# Mutating a nanobody against ribosomal protein bS16

The target was bS16, a protein of the bacterial small ribosomal subunit. The binder, a 125-residue nanobody, addressed a site made of helices, strands and a loop. All structures and effects on binding described here came from a predictive model, and none from a laboratory test.

Target sequence: MAVKIRLKRMGSKRNPFYRIVVADSRSPRDGRSIEQIGTYNPVVNPVEVKIDEEKALDWMSKGAKPSDTVRNLFSNEGIMKKFHEQKNSK

Starting nanobody: DVQLVESGGGLVQPGGSLRLSCAASGRPVSSLVMGWFRQAPGKAREFVVAIDILGVTKDAVSLEGRFTISRDNAKNTVYLQINSLRPEDTAVYYCASMLPRNGVSFDSENDYDYWGQGTLVTVSS

Predicted complex (target, then binder):
């Protein structure tokens, strides 16, 4: 079973916001998720990016793969750097 | 390391339309917030329109929806469609980009990390 970390669109057409979710890769894009680990709200000023870093690192350590968009958000918040440091730590 | 090159500027008549292009290299445009700014002679640079990594757009309210941004990921290019051109639209138009992060504002030029050299649009009076 492959687990992905991806964005799930919420809100209305004119006022979208996004949840960052862990989901089974076989699930439809709008289907049930396993867990929410963050939000991305591009319509507020300033832009809101909130990520539960502990949960993100834990899921990736278990093999969850972030989508390209999620990986970019994680990188911009320093999470991908921490993930690589934890993998290399002894 | 993002490089941006604008093109498509020129002389147009009032009421006309023009499409500007911004070719990006270094990163996919789908991973960037892409924005358009403009600067008229003797004026401060002002925000026109932006598009985020998920296709959510924001435009300057004062421009009355005449400016539309779009994105072509295969060509790594964004476009600015300018309709119902007016003489006050005469300006140098700049493409800019940034990585989305908590606390940035799409309409704040100081949050954009990479800038093109600009392309001049002149609307005859």
């Amino acid at each position: 079973m492959a687990v992905k970390i991806r964005l799930k669109r919420m809100g209305s057409k004119r006022n979208p916001f996004y949840r960052i979710v862990v989901a089974d890769s076989r699930s439809p894009r709008d289907g049930r998720s396993i867990e929410q680990i963050g939000t991305y709200n591009p319509v507020v000023n300033p832009v809101e990016v909130k990520i539960d870093e502990e949960k993100a690192l834990d899921w990736m350590s278990k093999g969850a793969k972030p989508s390209d968009t999620v990986r970019n958000l994680f990188s911009n918040e320093g999470i991908m750097k921490k993930f690589h440091e934890q993998k290399n730590s002894k | 390391d993002v490089q941006l090159v604008e093109s498509g500027g020129g002389l147009v008549q009032p009421g006309g339309s023009l499409r500007l292009s911004c070719a990006a290299s270094g990163r996919p445009v789908s991973s960037l917030v892409m924005g358009w700014f403009r600067q008229a002679p003797g004026k401060a640079r002002e925000f026109v329109v932006a598009i985020d990594i998920l296709g959510v757009t924001k435009d300057a309210v004062s421009l009355e929806g005449r400016f539309t941004i779009s994105r072509d990921n295969a060509k790594n290019t964004v476009y600015l469609q300018i309709n119902s051109l007016r003489p006050e639209d005469t300006a140098v138009y700049y493409c800019a980009s940034m990585l989305p992060r908590n606390g940035v504002s799409f309409d704040s030029e100081n949050d954009y990390d990479y800038w093109g050299q600009g392309t001049l649009v002149t609307v005859s009076s």

Residues were numbered sequentially along each chain, without an antibody numbering scheme. The target's helices supplied Asp68, Thr69, Asn72, Leu73, Asn76 and Glu77 to the site. Its strands supplied Leu7, Pro16, Tyr18, Tyr40, Glu48 and Val49, and its loop supplied Pro42, Val43, Asn45, Pro46 and Val47. Each variant was built on and compared with the parent, meaning the best design up to that point.

## p.Asn102Tyr

Binder Asn102, in CDR3, lay against target Val49 and hydrogen-bonded to its backbone, while its own backbone bonded to target Glu77. The predicted effect of p.Asn102Tyr on binding was unfavorable. The model could not place the variant reliably, perhaps because a phenol ring could not reproduce the short reach of the amide.

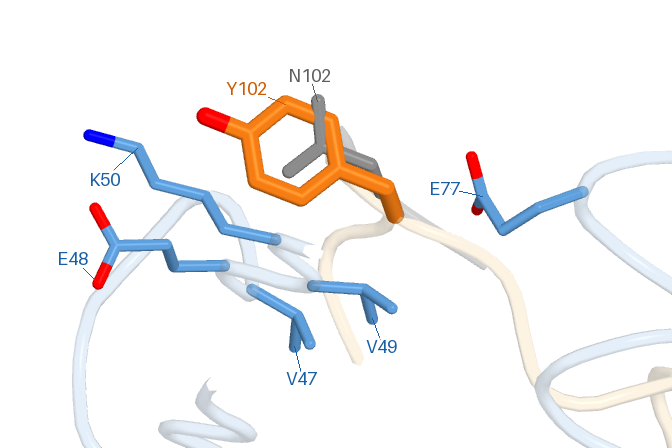
p.Asn102Tyr overlaid on the parent's pose near target Val49 and Glu77, with the old side chain gray, the new one orange and target residues blue. Throughout, dashed lines are the polar contacts of just the one model drawn; the text follows the consensus of the predictions, so the two can differ.

## p.Val104Gly

Binder Val104, in CDR3, paired backbone to backbone with target Val47 and packed against it. The binder with p.Val104Gly was predicted to underperform the parent, and its pose was uncertain. Glycine kept the backbone groups but had no side chain to pack, and its flexibility probably loosened the pairing.

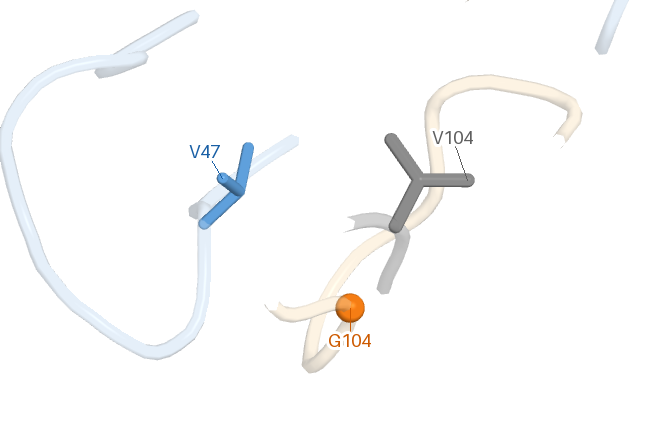
p.Val104Gly beside target Val47.

## p.Asn102Thr and p.Gly103Asp

Binder Asn102 linked target Val49 and Glu77, and neighboring Gly103 shared a backbone hydrogen bond with target Val47. Against the parent, the double variant lost on predicted affinity. No dependable pose emerged. Losing the amide or adding a charge near target Glu48 could each have contributed.

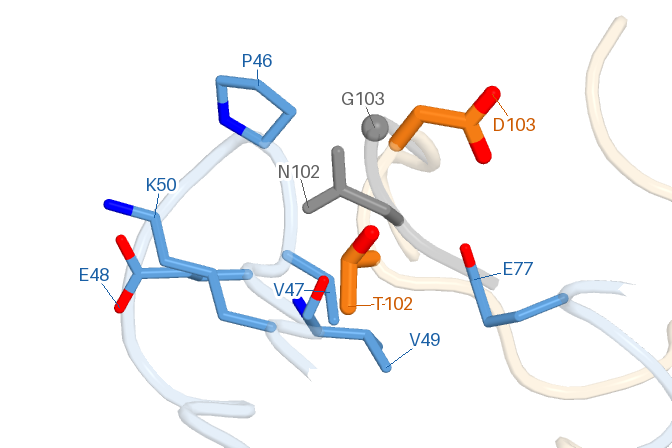
p.Asn102Thr and p.Gly103Asp overlaid on the parent's pose along target Pro46 to Lys50 and Glu77.

## p.Ser31His

Binder Ser31, in CDR1, only grazed target Asn72. p.Ser31His was a large predicted gain for binding, and the variant became the parent. His31 hydrogen-bonded to target Asp68, packed against target Asn72 and bonded to that asparagine through its backbone, although binder Leu99 lost contact with target Asn76. The imidazole apparently reached a carboxylate too distant for serine, giving CDR1 a hold on the helix.

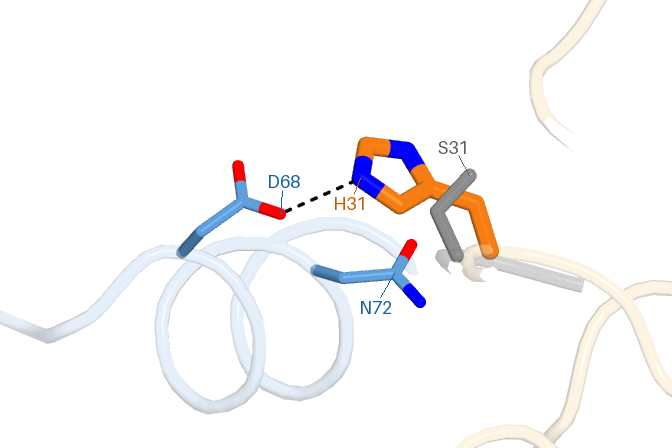
p.Ser31His beside target Asp68 and Asn72.

## p.Asn102Trp

In the new parent, binder Asn102 still bridged target Val49 and Glu77. For the p.Asn102Trp variant, predicted affinity fell sharply. Its placement was unresolved. An indole can donate a hydrogen bond, but probably not with the geometry that the small amide offered the target backbone.

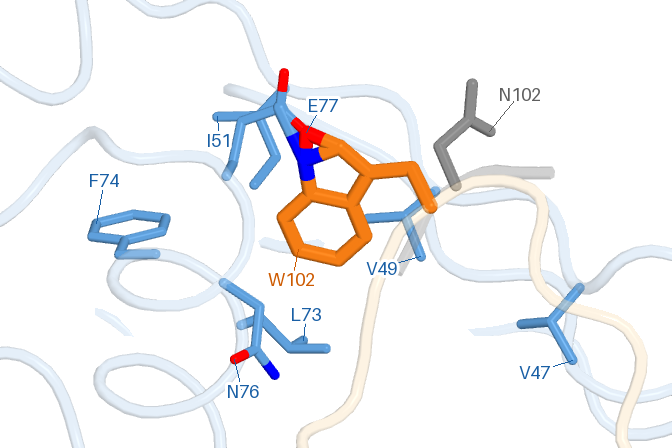
p.Asn102Trp among target Val47, Val49, Leu73, Phe74 and Glu77.

## p.Arg101Ala

Binder Arg101, in CDR3, made only glancing contact with target Val47, Val49, Asn76 and Glu77. The p.Arg101Ala variant was predicted to bind much more weakly than the parent, and it had no trustworthy pose. Such light contacts did not explain the loss, though a positive charge near target Glu77 may have mattered.

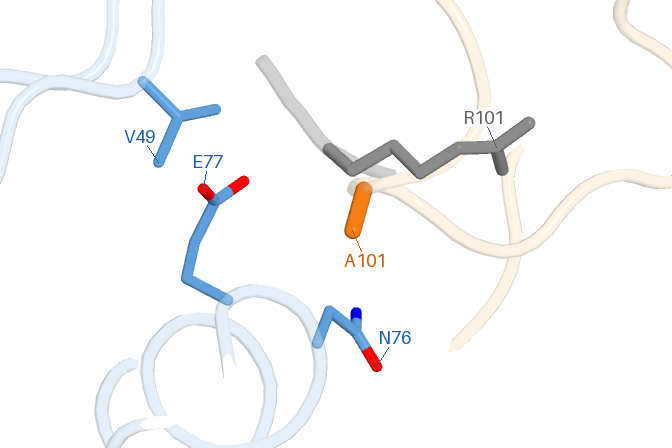
p.Arg101Ala overlaid on the parent's pose near target Val49, Asn76 and Glu77.

## p.Asn102Tyr on the His31 parent

Tyrosine again replaced binder Asn102, the partner of target Val49 and Glu77, this time with His31 present. The predicted effect was strongly unfavorable. The pose was again uncertain, suggesting that the CDR1 contacts could not make up for this change in CDR3.

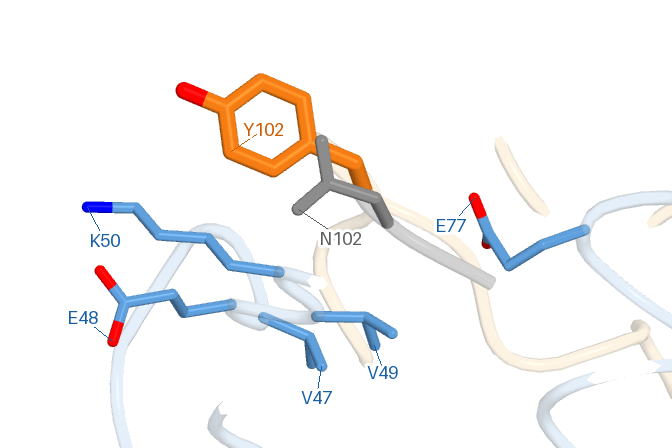
p.Asn102Tyr near target Val47 to Lys50 and Glu77.

## p.His31Tyr and p.Asp107Glu

Binder His31 engaged target Asp68 and Asn72, while Asp107, in CDR3, brushed target Asn45. The binder with both mutations was predicted to underperform the parent. Tyr31 packed against both helix residues and kept the backbone bond to target Asn72, but made no hydrogen bond to Asp68. Glu107 had no lasting contact, and binder Leu99 regained target Asn76. The missing bond was a plausible cause, though neither mutation was tested alone.

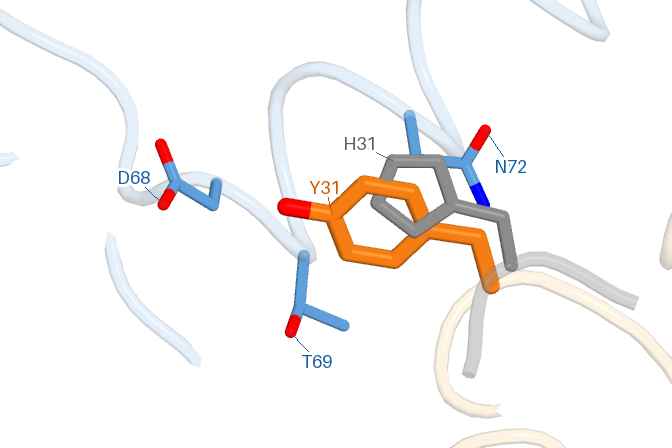
p.His31Tyr beside target Asp68, Thr69 and Asn72.

## p.Asp52Ile and p.Asn102Lys

Binder Asp52, in CDR2, hydrogen-bonded to target Tyr40, and Asn102 to the backbone of target Val49. Against the parent, this variant lost heavily on predicted affinity. The model gave no reliable arrangement. Isoleucine could not accept a hydrogen bond and lysine lacked the compact amide, so either might have been responsible.

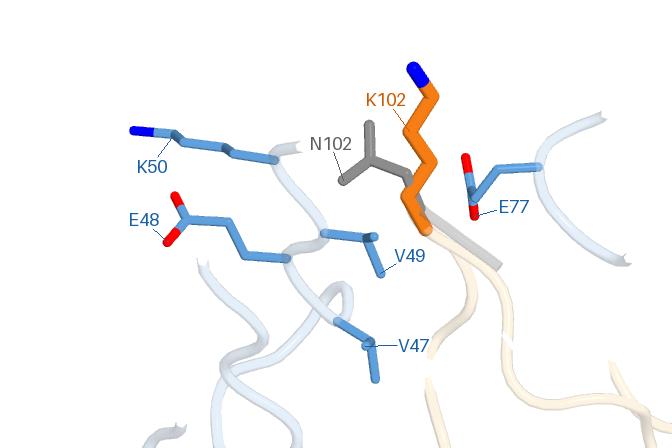
p.Asn102Lys near target Val47 to Lys50 and Glu77.

## p.Leu54Val and p.Arg101Lys

Binder Leu54, in CDR2, nestled among target Leu7, Tyr18, Tyr40 and Thr69, while Arg101 skimmed target Val47, Val49, Asn76 and Glu77. Together the mutations were a predicted gain for binding, and both were carried forward.

Val54 touched only the two tyrosines, and Lys101 kept the same light contacts and charge. Binder Leu99 returned to target Asn76, but binder Pro100 lost its backbone bond to that residue and binder Phe106 left target Pro42. The contacts did not explain the gain, and neither mutation could be credited separately.

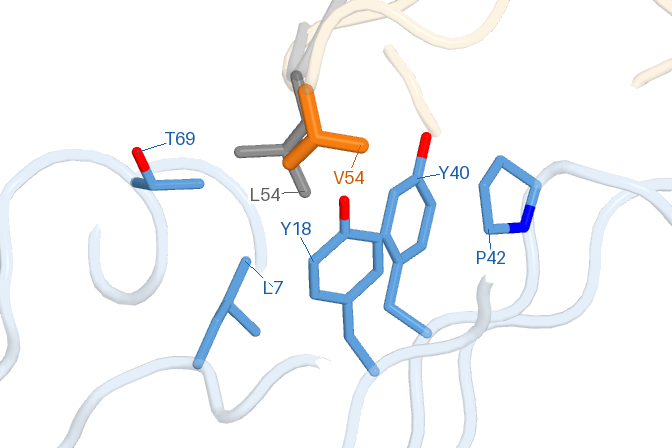
p.Leu54Val among target Leu7, Tyr18, Tyr40, Pro42 and Thr69.

## p.Gly103Asn

Binder Gly103 met target Val47 through a backbone hydrogen bond. For the p.Gly103Asn variant, predicted affinity stayed about level, and the parent was retained. Asn103 kept the bond, and the Pro100 and Phe106 contacts lost in the previous step returned. A contact made by the main chain apparently left room for a side chain without rewarding this one.

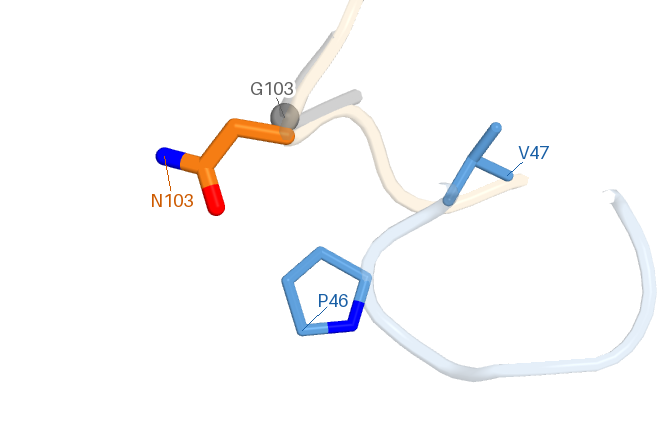
p.Gly103Asn beside target Pro46 and Val47.

## p.Lys101Glu

Binder Lys101 sat loosely near target Val47, Val49, Asn76 and Glu77. With p.Lys101Glu, the variant was predicted to bind far more weakly than the parent. The nanobody adopted a different pose, in which Glu101 packed against target Leu7 and Arg9 and formed a salt bridge with the latter. Together with the alanine result, this suggested that the original pose depended on a long, positive side chain here.

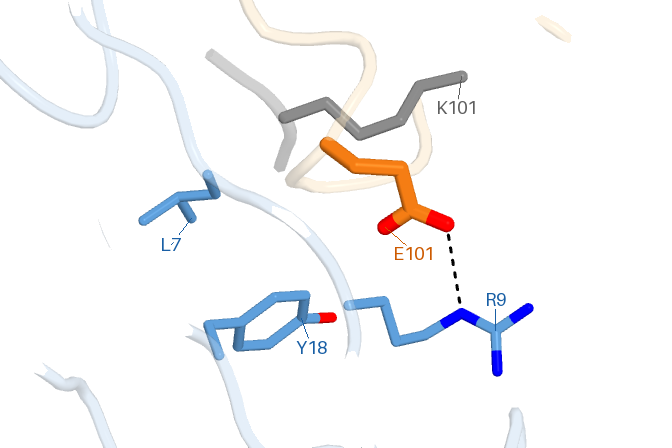
p.Lys101Glu near target Leu7, Arg9 and Tyr18, with the two binders superimposed.

## p.Lys58Glu

Binder Lys58, in CDR2, made marginal contact with target Asn45. The predicted effect of p.Lys58Glu was strongly unfavorable, and the variant could not be placed with confidence. The contact alone did not account for this. Charge reversal may have disturbed the approach to the target loop or the nanobody's own loops.

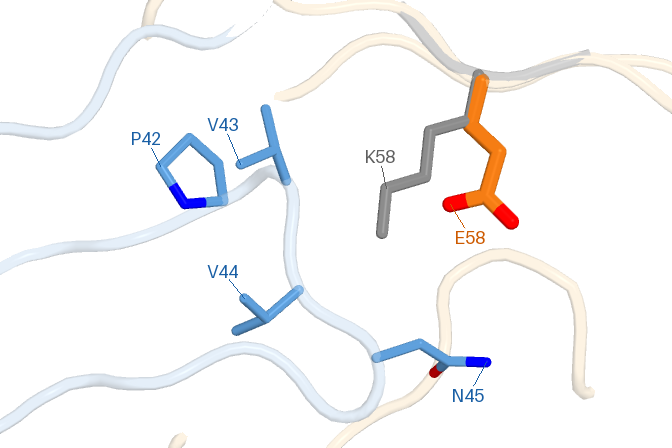
p.Lys58Glu overlaid on the parent's pose near target Pro42 to Asn45.

## p.Leu99Tyr and p.Asn102Leu

Binder Leu99, in CDR3, rested on target Asn76, and Asn102 joined target Val49 and Glu77. The binder with both mutations was predicted to underperform the parent by a wide margin. Its pose was indeterminate. Leucine resembled asparagine in size but had no side-chain hydrogen bonding, although the bulkier Tyr99 could also have interfered.

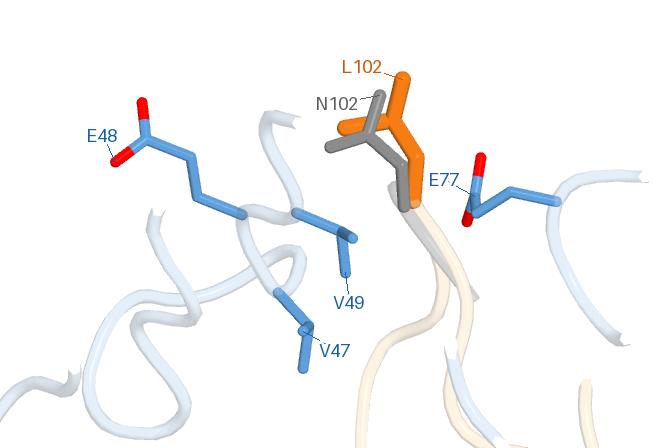
p.Asn102Leu near target Val47, Glu48, Val49 and Glu77.

## p.His31Ser and p.Lys58Arg

Binder His31 held target Asp68 and Asn72, while Lys58 lay at the edge of target Asn45. Against the parent, the double variant lost badly on predicted affinity. Ser31 kept only a faint contact with target Asn72, and Arg58 gained a hydrogen bond to the backbone of target Val43. Given the earlier effect of p.Ser31His alone, the reversion probably drove the loss, though arginine's own effect remained unknown.

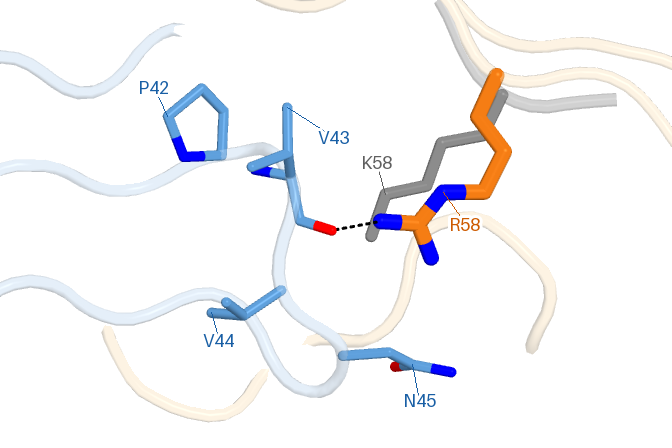
p.Lys58Arg beside target Pro42 to Asn45.

## p.Asp52Thr and p.Lys58Ala

Binder Asp52 hydrogen-bonded to target Tyr40, and Lys58 grazed target Asn45. The pair of mutations was a large predicted loss for binding.

Thr52 packed against target Pro42 in place of the hydrogen bond, and Ala58 made no persistent contact. Binder Val54 gained target Pro42, while binder Val56 moved from it to target Pro16 and Val43. In CDR3, Ser105 lost its bond to target Asn45 and Phe106 left target Val47. Either mutation might have shifted CDR2 and loosened the hold on the target loop.

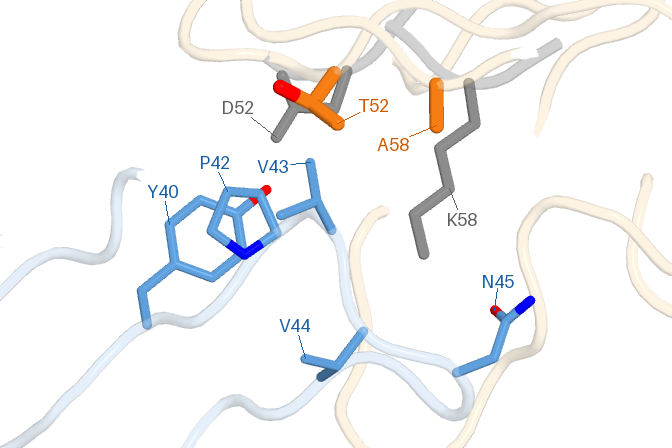
p.Asp52Thr and p.Lys58Ala near target Tyr40 and Pro42 to Asn45.

## p.Pro100Val

Binder Pro100, in CDR3, packed against target Leu73. For the p.Pro100Val variant, predicted affinity rose, and it became the parent. Val100 packed against target Tyr40 and made a backbone hydrogen bond to target Asn76. Binder Phe106 regained target Pro42, while binder Val54 lost target Tyr40. The asparagine and proline contacts had also returned with p.Gly103Asn without benefit, so a branched side chain reaching the tyrosine was the likelier explanation.

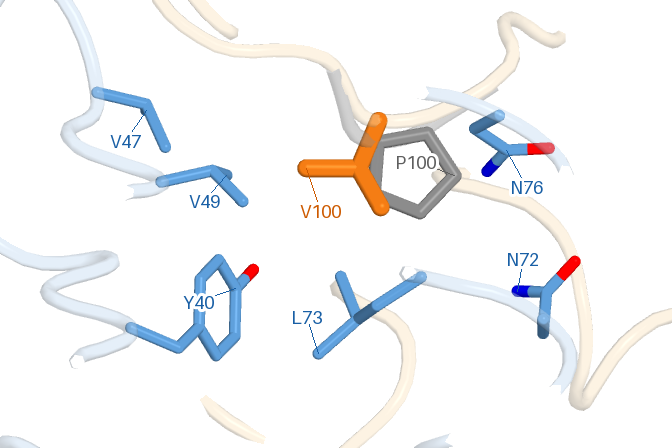
p.Pro100Val among target Tyr40, Val47, Leu73 and Asn76.

## p.Val100Ile and p.Asp113Ser

Binder Val100 contacted target Tyr40 and Asn76, whereas Asp113, later in CDR3, had no consistent partner on the target. The variant and the parent were predicted to bind about the same, so the parent was kept. Ile100 reproduced both contacts, and Ser113 stayed clear of the target. The extra carbon at position 100 seemed to be accommodated without adding anything.

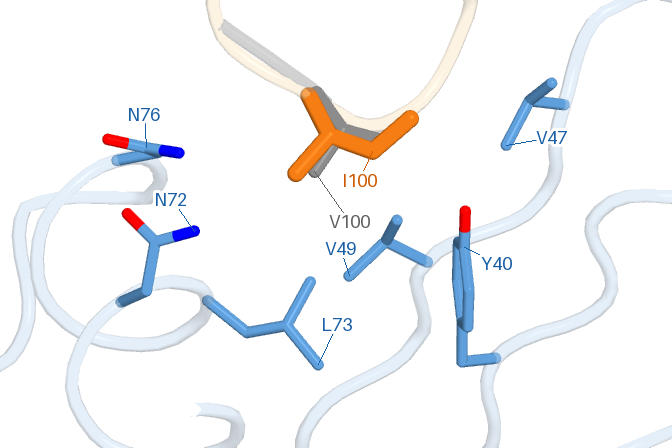
p.Val100Ile among target Tyr40, Val47, Leu73 and Asn76.

## The resulting design

The best design carried p.Ser31His, p.Leu54Val, p.Pro100Val and p.Arg101Lys. It was predicted to bind far better than the starting nanobody, with a confidently modelled interface.

Final nanobody: DVQLVESGGGLVQPGGSLRLSCAASGRPVSHLVMGWFRQAPGKAREFVVAIDIVGVTKDAVSLEGRFTISRDNAKNTVYLQINSLRPEDTAVYYCASMLVKNGVSFDSENDYDYWGQGTLVTVSS

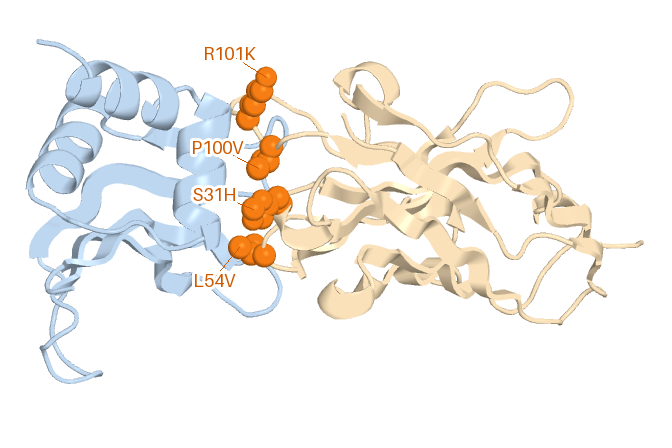
The whole final complex, with the target pale blue, the binder pale orange and side chains differing from the start as orange spheres.

## What the predictions favored

On the target helix, the predictions favored histidine at binder position 31, hydrogen-bonded to target Asp68 and packed against Asn72. Around target Tyr40, the best design used binder Asp52 as a hydrogen-bond partner, Ile53 for packing that extended to target Thr69 and Leu73, and a branched aliphatic residue at position 100, either valine or isoleucine. Binder Val54 and Val56 covered target Tyr18 and Pro42, respectively.

Along the target loop and strand, the predictions favored binder Asn102 against the backbone of target Val49, backbone pairing from positions 103 and 104 to target Val47, and a valine side chain at 104. Binder Ser105 and Phe106, never mutated, completed this edge at target Asn45, Pro42 and Val47. Lysine or arginine at binder position 101 and lysine at 58 were preferred despite their sparse contacts.

The changes to avoid, by these predictions, were aromatic residues at 102, glycine at 104, alanine at 101 and glutamate at 58 or 101. Other replacements of Asn102, and those of Asp52, also fared poorly, but were only tested alongside second mutations.